The target is a lipocalin-like domain-containing protein from Gemmatimonas sp.

Target sequence: MRCTSILWTIATVVGTAIPAAAQAPVGTWTLVSRTDSSARGVEPADGPLGADPIAWISYDTRGHVQAQLMARDRARAAASAPSMVSDPNNSAASGGYDAYFGTYQVDAVAGTVTHRLIGALSAGDVGRTLTRHFVVAGDSLLIWFEARRTDGSPVIRRLRWRRADDASSRLP

Starting minibinder sequence: NKEEIRKEFRKEIQKFAAKFDTEDNSEEFLKKLKELLKKMKDSGINDALFEMLQFLIEVQEEKIKKKS

A model of the two together, with the target as the first chain:
């Protein structure tokens, strides 16, 4: 069901307008790209998920979110992650993989979605609340947030998603 | 002020985003998106709202290519 907008009104005296609210990101989405943008341009995001991860994120109609993200060459990423991670809270079990589930809430006016992580692959992520900007355009979803590259440089990290195809079994 | 200008651009971008369910592969719709991007650049807005509008343009361009 499409979101039914509140009546769009531009009031020149009072300054009231129909809120152009963000459409909720309900559904299952597959990752198209994960990129960083800055004054230097656009490039793949860095870090343990590599340049081109495989991922799903799902938002149901009852306020639940789940995400799974995996380095495309997981064997190589897993071998590297233990030797490259000095943080005592990281584990080899996270090597090239990230996953979480929890609840979400949309602020349609601000165009943000807030995830409250009930469970996560990384123990340090359990209980975190993460707010992302988002916009839905048909079968495409963009999620973005301010991030830092591994060298500390500030970037905008963009995750572009496509609505997942119907995977229902066909009956003979 | 600049914050009020940002709020108005965000509202306009969300309005266009909602139309993606009813607008398909239109060159006129792409033109309107690009005109909004120019207005935003001319207003000095170049942050997360820029990313949002660039995304809408990319999606519309892809839809147009797919139908051509």
């Amino acid at each position: 069901m499409r979101c039914t907008s509140i009546l769009w009104t531009i009031a020149t005296v009072v300054g009231t307008a129909i809120p152009a609210a963000a459409q909720a990101p309900v559904g299952t989405w597959t990752l198209v790209s994960r990129t960083d943008s800055s004054a230097r341009g656009v490039e793949p995001a860095d870090g343990p998920l590599g340049a081109d991860p495989i991922a799903w994120i799902s938002y149901d109609t009852r306020g639940h979110v789940q995400a799974q993200l995996m380095a495309r060459d997981r064997a190589r990423a897993a071998a590297s992650a233990p030797s490259m991670v000095s943080d005592p809270n990281n584990s080899a079990a996270s090597g090239g993989y990230d996953a979480y589930f929890g609840t979400y809430q949309v602020d349609a006016v601000a165009g943000t979605v807030t995830h409250r992580l009930i469970g996560a692959l990384s123990a340090g992520d359990v209980g975190r609340t993460l707010t992302r900007h988002f916009v839905v355009a048909g079968d495409s979803l963009l999620i973005w947030f301010e991030a830092r590259r591994t060298d500390g440089s500030p970037v905008i990290r963009r995750l572009r998603w496509r609505r997942a195809d119907d995977a229902s079994s066909r009956l003979p | 002020n600049k914050e009020e200008i940002r709020k108005e651009f965000r509202k306009e971008i969300q309005k266009f985003a909602a139309k993606f369910d009813t607008e398909d592969n239109s060159e006129e719709f792409l033109k309107k998106l690009k005109e909004l991007l120019k207005k935003m650049k001319d207003s000095g807005i170049n942050d997360a709202l820029f990313e949002m509008l660039q995304f809408l343009i990319e999606v519309q361009e892809e839809k147009i290519k797919k139908k051509s």

All structures and binding effects described here were computed rather than measured, so however plausible, they remain predictions.

## Variant 1

With A48V, F55H and E62D, all in binder helix 3, predicted affinity fell far below that of the starting design. F55 had rested against target V135, S140, L141, L142 and R160. Histidine kept only L142 and R160, hydrogen-bonding to the latter. Since V48 and D62 retained their predecessors' contacts, lost hydrophobic coverage at 55 was the likeliest cause.

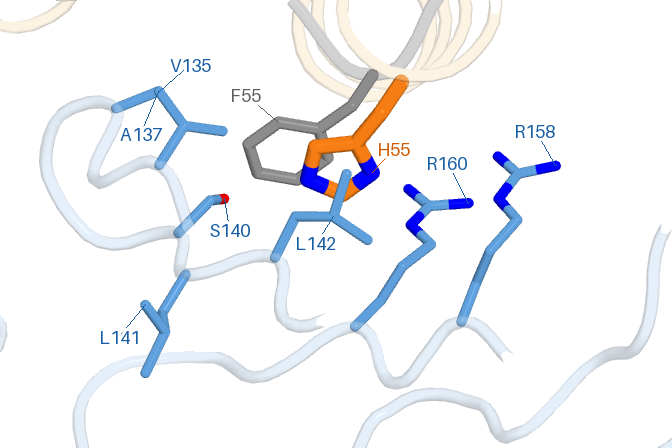
F55H near target V135, L141, L142 and R160, with the old side chain gray, the new one orange and target residues blue. These views use one predicted model apiece and draw its polar contacts as dashes; the description keeps to bonds found in a majority of the models.

## Variant 2

The E51I and M52R form was predicted to grip the target more tightly than the starting design. Position 51 exchanged polar contacts with target S37 and R158 for nonpolar contact with W144. R52 kept methionine's contacts with target V135 and W144 and added a hydrogen bond to the G111 backbone, as arginine's long stem and polar tip allow. The pose shifted, and binder D21 bonded to the target's G138 backbone. Both swaps were carried forward.

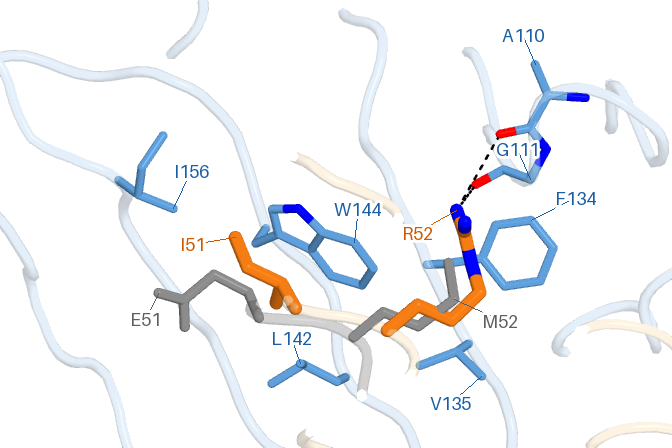
M52R and E51I near target G111, V135, W144 and I156.

## Variant 3

L56Q and E62F, placed in helix 3 of the best design so far, shifted predicted binding very unfavorably. L56 had grazed target V135 and A137, and E62 had formed a salt bridge with target R160, which phenylalanine cannot do. The variant could not be placed reliably, so its new contacts were unknown.

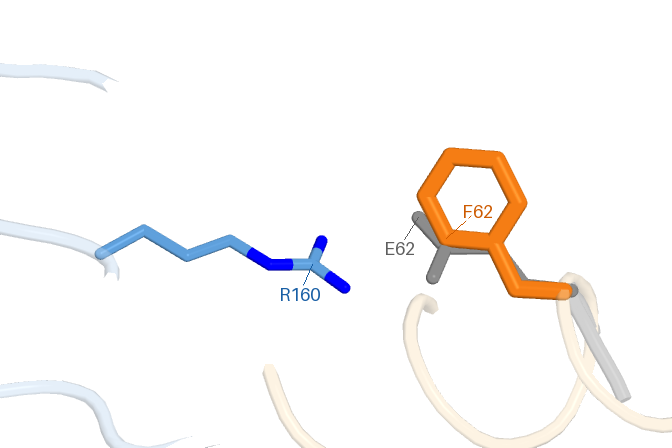
E62F beside target R160, with the variant laid onto the earlier design's pose.

## Variant 4

Together, I5K, A48N and Q54E were predicted to be favorable for binding. A48 had simply touched target H133 and W144, whereas asparagine also hydrogen-bonded to both, its amide suiting their nitrogen-containing rings. Binder K5, in helix 1, stayed clear of the target, and E54 only brushed target R158. N48 offered the clearest explanation, though it was not tested alone. All three swaps were kept.

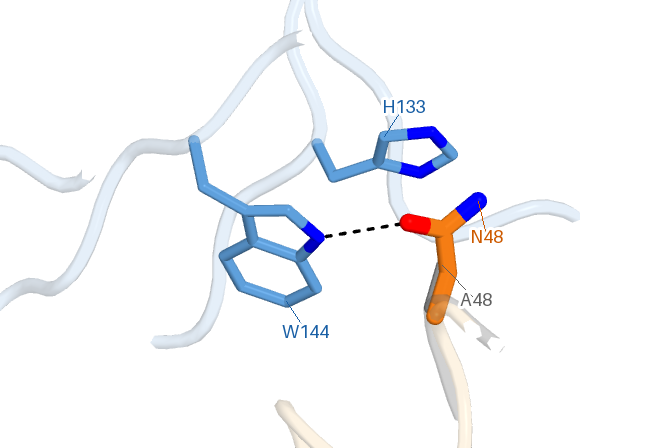
A48N beside target H133 and W144.

## Variant 5

Against the target, the I51W and V59E variant was predicted to perform far worse than the best design so far. Tryptophan extended position 51's contacts to target S37 and I156. Position 59 left target A137 to bond with S140 and R160, while binder E62 lost its R160 salt bridge. The added contacts may have come at the cost of crowding at 51 or competition between the glutamates.

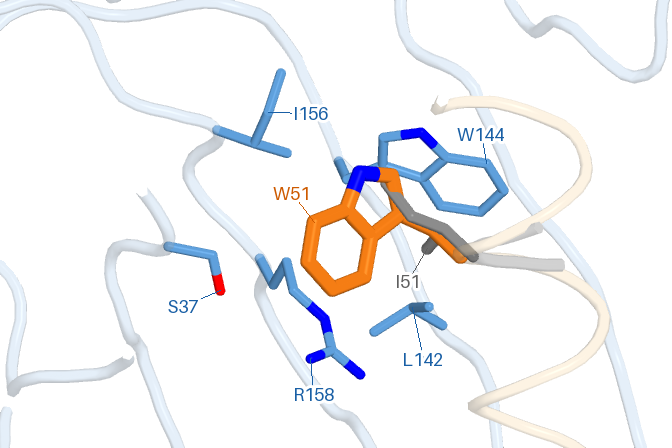
I51W among target S37, W144, I156 and R158.

## Variant 6

The combination of T22V, I51L, F55A and V59I was modelled as strongly affinity-reducing. Of the target patch that F55 had covered, alanine reached only L142. The pose shifted, and binder R52 lost its bonds to the backbone of target G111 and F134. L51 and I59 still met the target, and V22 remained off the interface, so removing the ring probably mattered most.

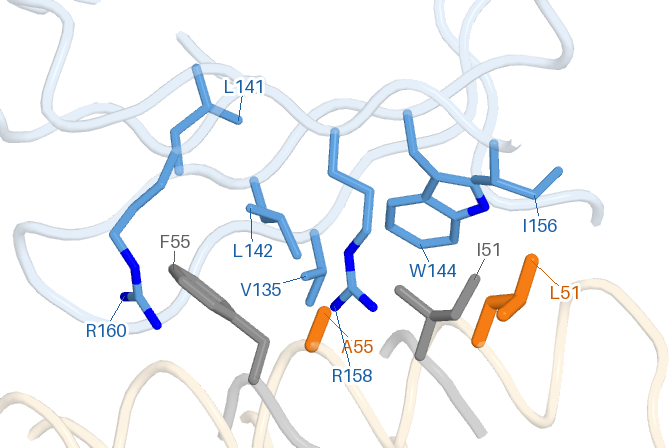
F55A and I51L near target V135, L142, W144 and R160.

## Variant 7

For N48Y, I51Q and E58Q, predicted affinity declined steeply from the best design so far. Tyrosine lay against target H133 and W144 without asparagine's hydrogen bonds. Q51 bonded to W144 but left target R158, and neutral Q58 gave up the salt bridge to target R160. Binder R52 also lost its bond to target F134, leaving several possible causes.

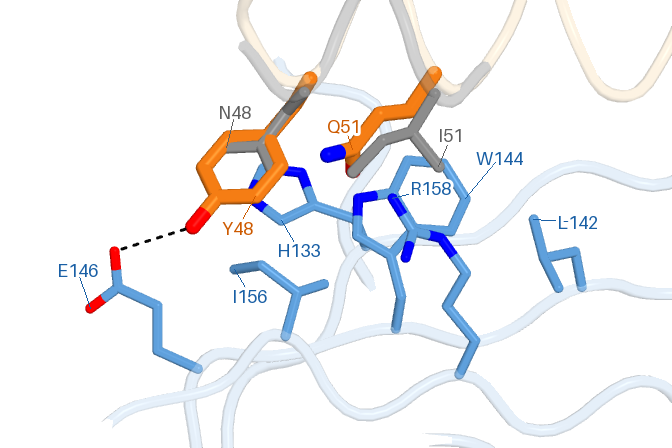
N48Y and I51Q near target H133, W144 and R158.

## Variant 8

The D21H, F55T and E58W form was expected to hold the target far less tightly. The binder adopted a different pose, with H21 against target A22 and G111 instead of bonded to G138. T55 moved to target W144 and R158, while W58 met L142 and R158. A ring at 58 apparently could not replace the one removed from 55.

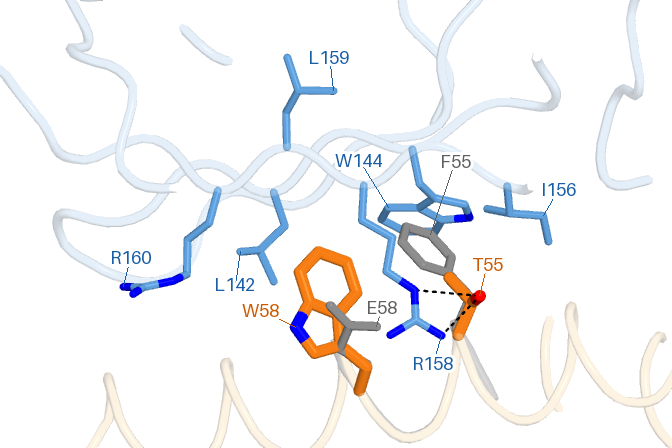
F55T and E58W near target L142, W144 and R158, with the old binder laid onto the new pose.

## Variant 9

Introducing N48L, I51G and R52Y moved predicted binding in a sharply unfavorable direction. These swaps altered the binder's whole cluster around target W144, removing the amide at 48, the side chain at 51 and the arginine that bonded to the target backbone. Glycine also tends to weaken helices. No dependable pose emerged to separate these effects.

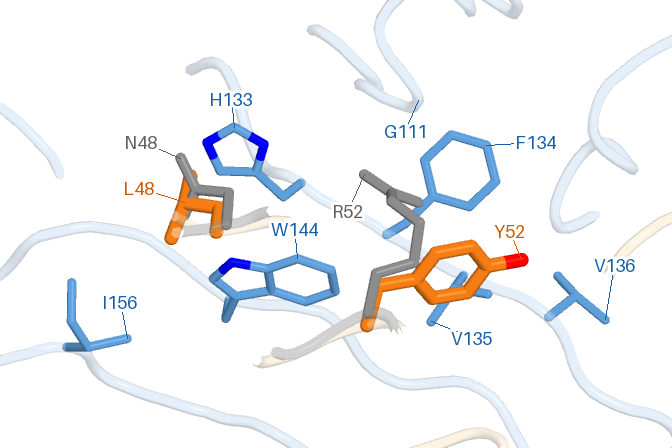
R52Y and N48L near target G111, H133, F134 and W144, with the variant laid onto the earlier design's pose.

## Variant 10

F55I with E58W was computed to be highly unfavorable for binding. The pair removed the ring over target V135, L141 and L142 and the charge facing R160, and the binder's placement became uncertain. Isoleucine is hydrophobic but shorter and branched, which suggested that shape mattered at 55, although W58 may have contributed.

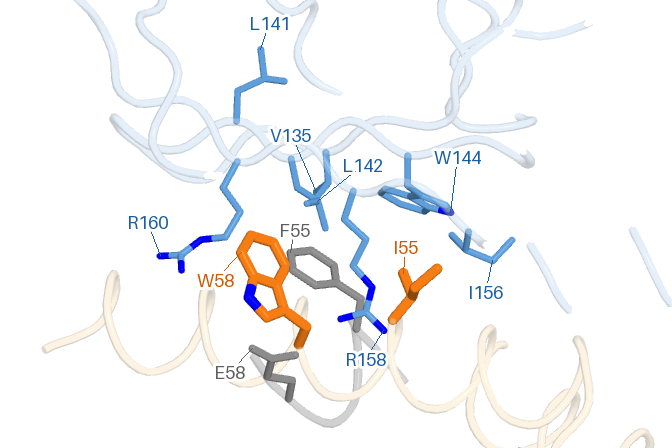
F55I and E58W near target V135, L141, L142 and R160.

## Variant 11

The E54R, V59Y and E62L variant fared far worse in predicted binding than the best design so far. R54 made no lasting contact, and L62 lost the salt bridge to target R160. Tyrosine at 59 reached target A137 and G138, but the pose shifted and binder F20, D21 and F55 lost their contacts there. The larger ring may have displaced them.

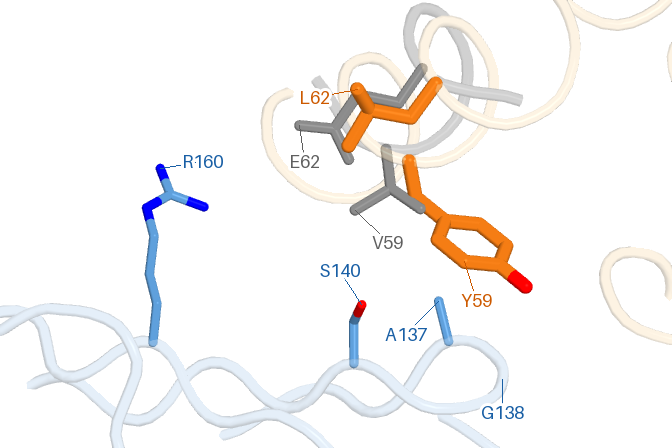
V59Y and E62L near target A137, G138 and R160.

## Variant 12

In the modelled complex, F9Y, E12Q, S26L and E58K together enhanced affinity. The first three, in binder helices 1 and 2, made no stable target contact. K58 replaced a salt bridge with a positive charge near target R160, normally a penalty. Elsewhere, binder R10 gained contact with target V109, and R52 bonded to the target's A110 backbone. The swapped residues' own contacts did not explain the gain. All four swaps were carried forward.

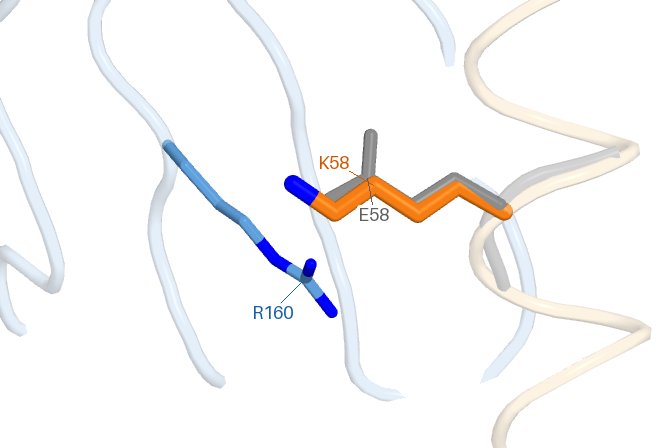
E58K beside target R160.

## Variant 13

With R10A, F20H and R52Q, predicted affinity dropped below the best design so far. Q52 still touched target V135 and W144 but lost the backbone bonds to A110, G111 and F134, plausibly because it was too short. In helix 1, H20 stayed on target A137, but binder A10 only skimmed V109, and Q14 and D21 lost their bonds to target V109 and G138.

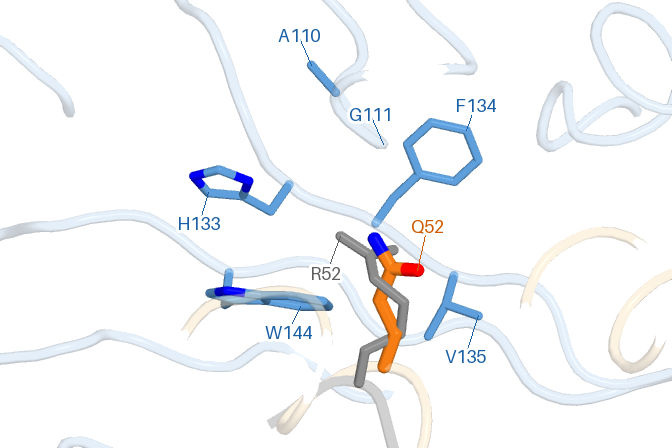
R52Q near target A110, G111, F134, V135 and W144.

## Variant 14

The F20P, R52V, L56A and E62L form was predicted to bind much more loosely. P20 lost target A137, L62 lost target R160, and valine could not make R52's backbone bonds. The binder took a different pose, with V52 and A56 near target I10, suggesting that too few anchors remained to hold the earlier one.

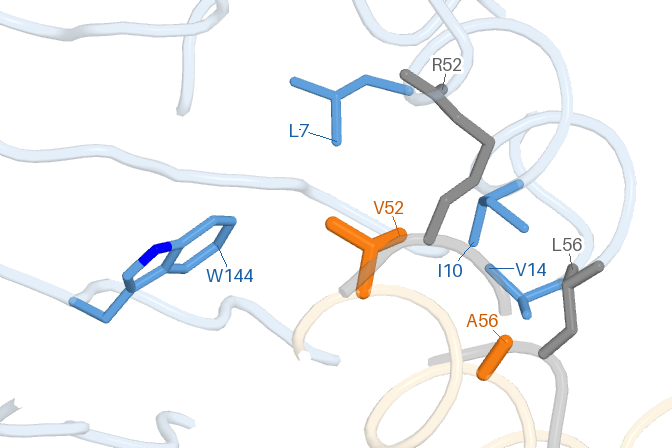
R52V and L56A near target I10, V14 and W144, with the old binder laid onto the new pose.

## Variant 15

Adding N48E and E62I to the best design so far shifted predicted binding unfavorably. E48 touched target H133 and W144 but hydrogen-bonded to neither, so polarity alone seemed insufficient there. I62 gave up the salt bridge to target R160, and binder D21 lost its bond to target G138. Any of these losses could have contributed.

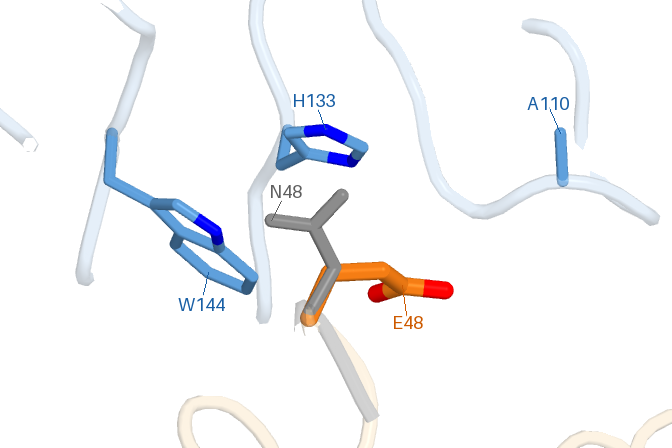
N48E near target H133 and W144.

## Variant 16

Q14K, F20I and M40H were jointly predicted to be very unfavorable for binding. In helix 1, Q14 had bonded to the backbone of target A108 and V109, and F20 had touched A137. Neither replacement held a contact, and position 40 stayed off the interface. The pose shifted, and binder D21 and R52 lost bonds to target G138 and A110, suggesting that helix 1 had helped seat the binder.

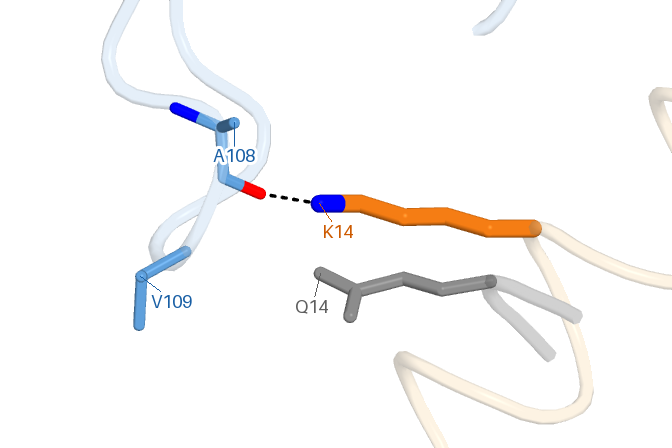
Q14K beside target A108 and V109.

## Variant 17

The F20T, R52K and K58E variant was predicted to perform worse against the target than the best design so far. T20 kept contact with target A137, and E58 formed salt bridges with target R158 and R160. K52 retained target V135 and W144 but none of arginine's backbone bonds, and binder D21 lost target G138. Positive charge at 52 appeared a poor substitute for arginine's broad hydrogen-bonding tip.

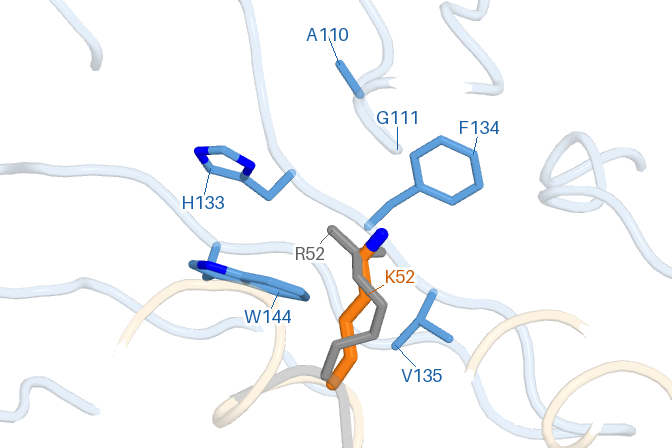
R52K near target A110, G111, F134, V135 and W144.

## Variant 18

Together, Q14K, L56V, K58Q and K67A greatly reduced computed affinity. K14 lost the bonds to target A108 and V109, Q58 only brushed target R160, and A67 stayed out of contact. The pose shifted, with V56 meeting target T9, while binder R10, F20 and D21 lost their partners. As in variant 16, lysine at 14 accompanied a loosened helix 1.

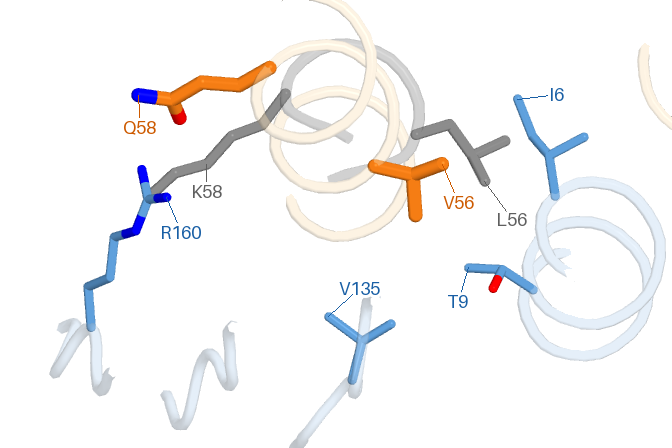
L56V and K58Q with target I6, T9, V135 and R160, the old binder laid onto the new pose.

## Variant 19

For Q14Y, N48Y and R52H, predicted affinity declined from the best design so far. Y14 left the target's A108 and V109 loop for A21 and A22. Y48 bonded to the target's A110 backbone and H52 to W144, but the earlier hydrogen bonds from both positions were gone. The rings' new contacts apparently did not make up for those lost.

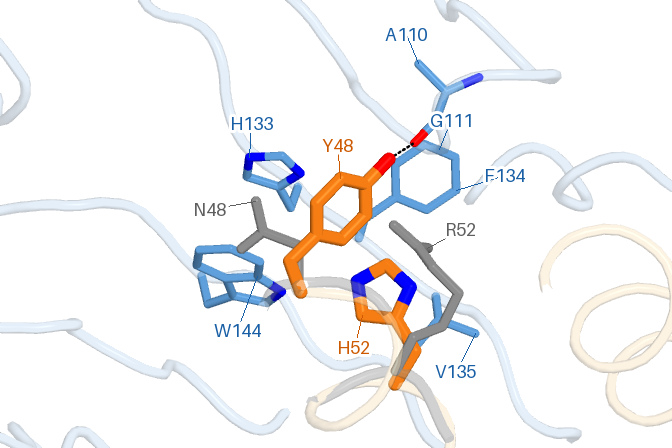
R52H and N48Y near target A110, G111, H133, F134 and W144.

## What the predictions favored

The best design overall was variant 12, carrying I5K, F9Y, E12Q, S26L, A48N, E51I, M52R, Q54E and E58K. It was predicted to bind far better than the starting design, with a confidently modelled interface.

Final sequence: NKEEKRKEYRKQIQKFAAKFDTEDNLEEFLKKLKELLKKMKDSGINDNLFIRLEFLIKVQEEKIKKKS

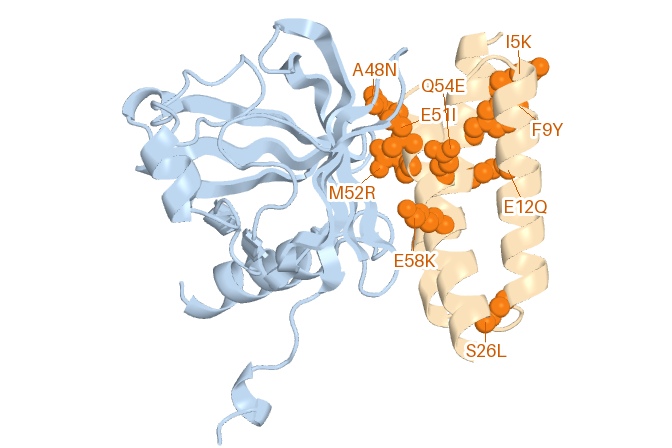
The final complex, with the target pale blue, the binder pale orange and side chains that differ from the start as orange spheres.

Because swaps always came in groups, each preference was an inference. On binder helix 3, the predictions favored phenylalanine at 55 over target V135, L141 and L142, and arginine at 52 reaching the backbone of target A110, G111 and F134. Around target W144, they favored a short amide at 48, which also bonded to H133, and isoleucine at 51. Compact valine suited 59 beside target A137, and glutamate suited 62 opposite target R160. A salt bridge from 58 appeared dispensable, though lysine itself was never shown to help.

On helix 1, the predictions favored Q14 and D21 hydrogen-bonding to the backbone of target loops at A108, V109 and G138, with R10 against target V109 and F20 against A137. They disfavored variants that shrank 55, replaced R52, removed the acid at 62, put large rings at 48, 51 or 59, or detached helix 1.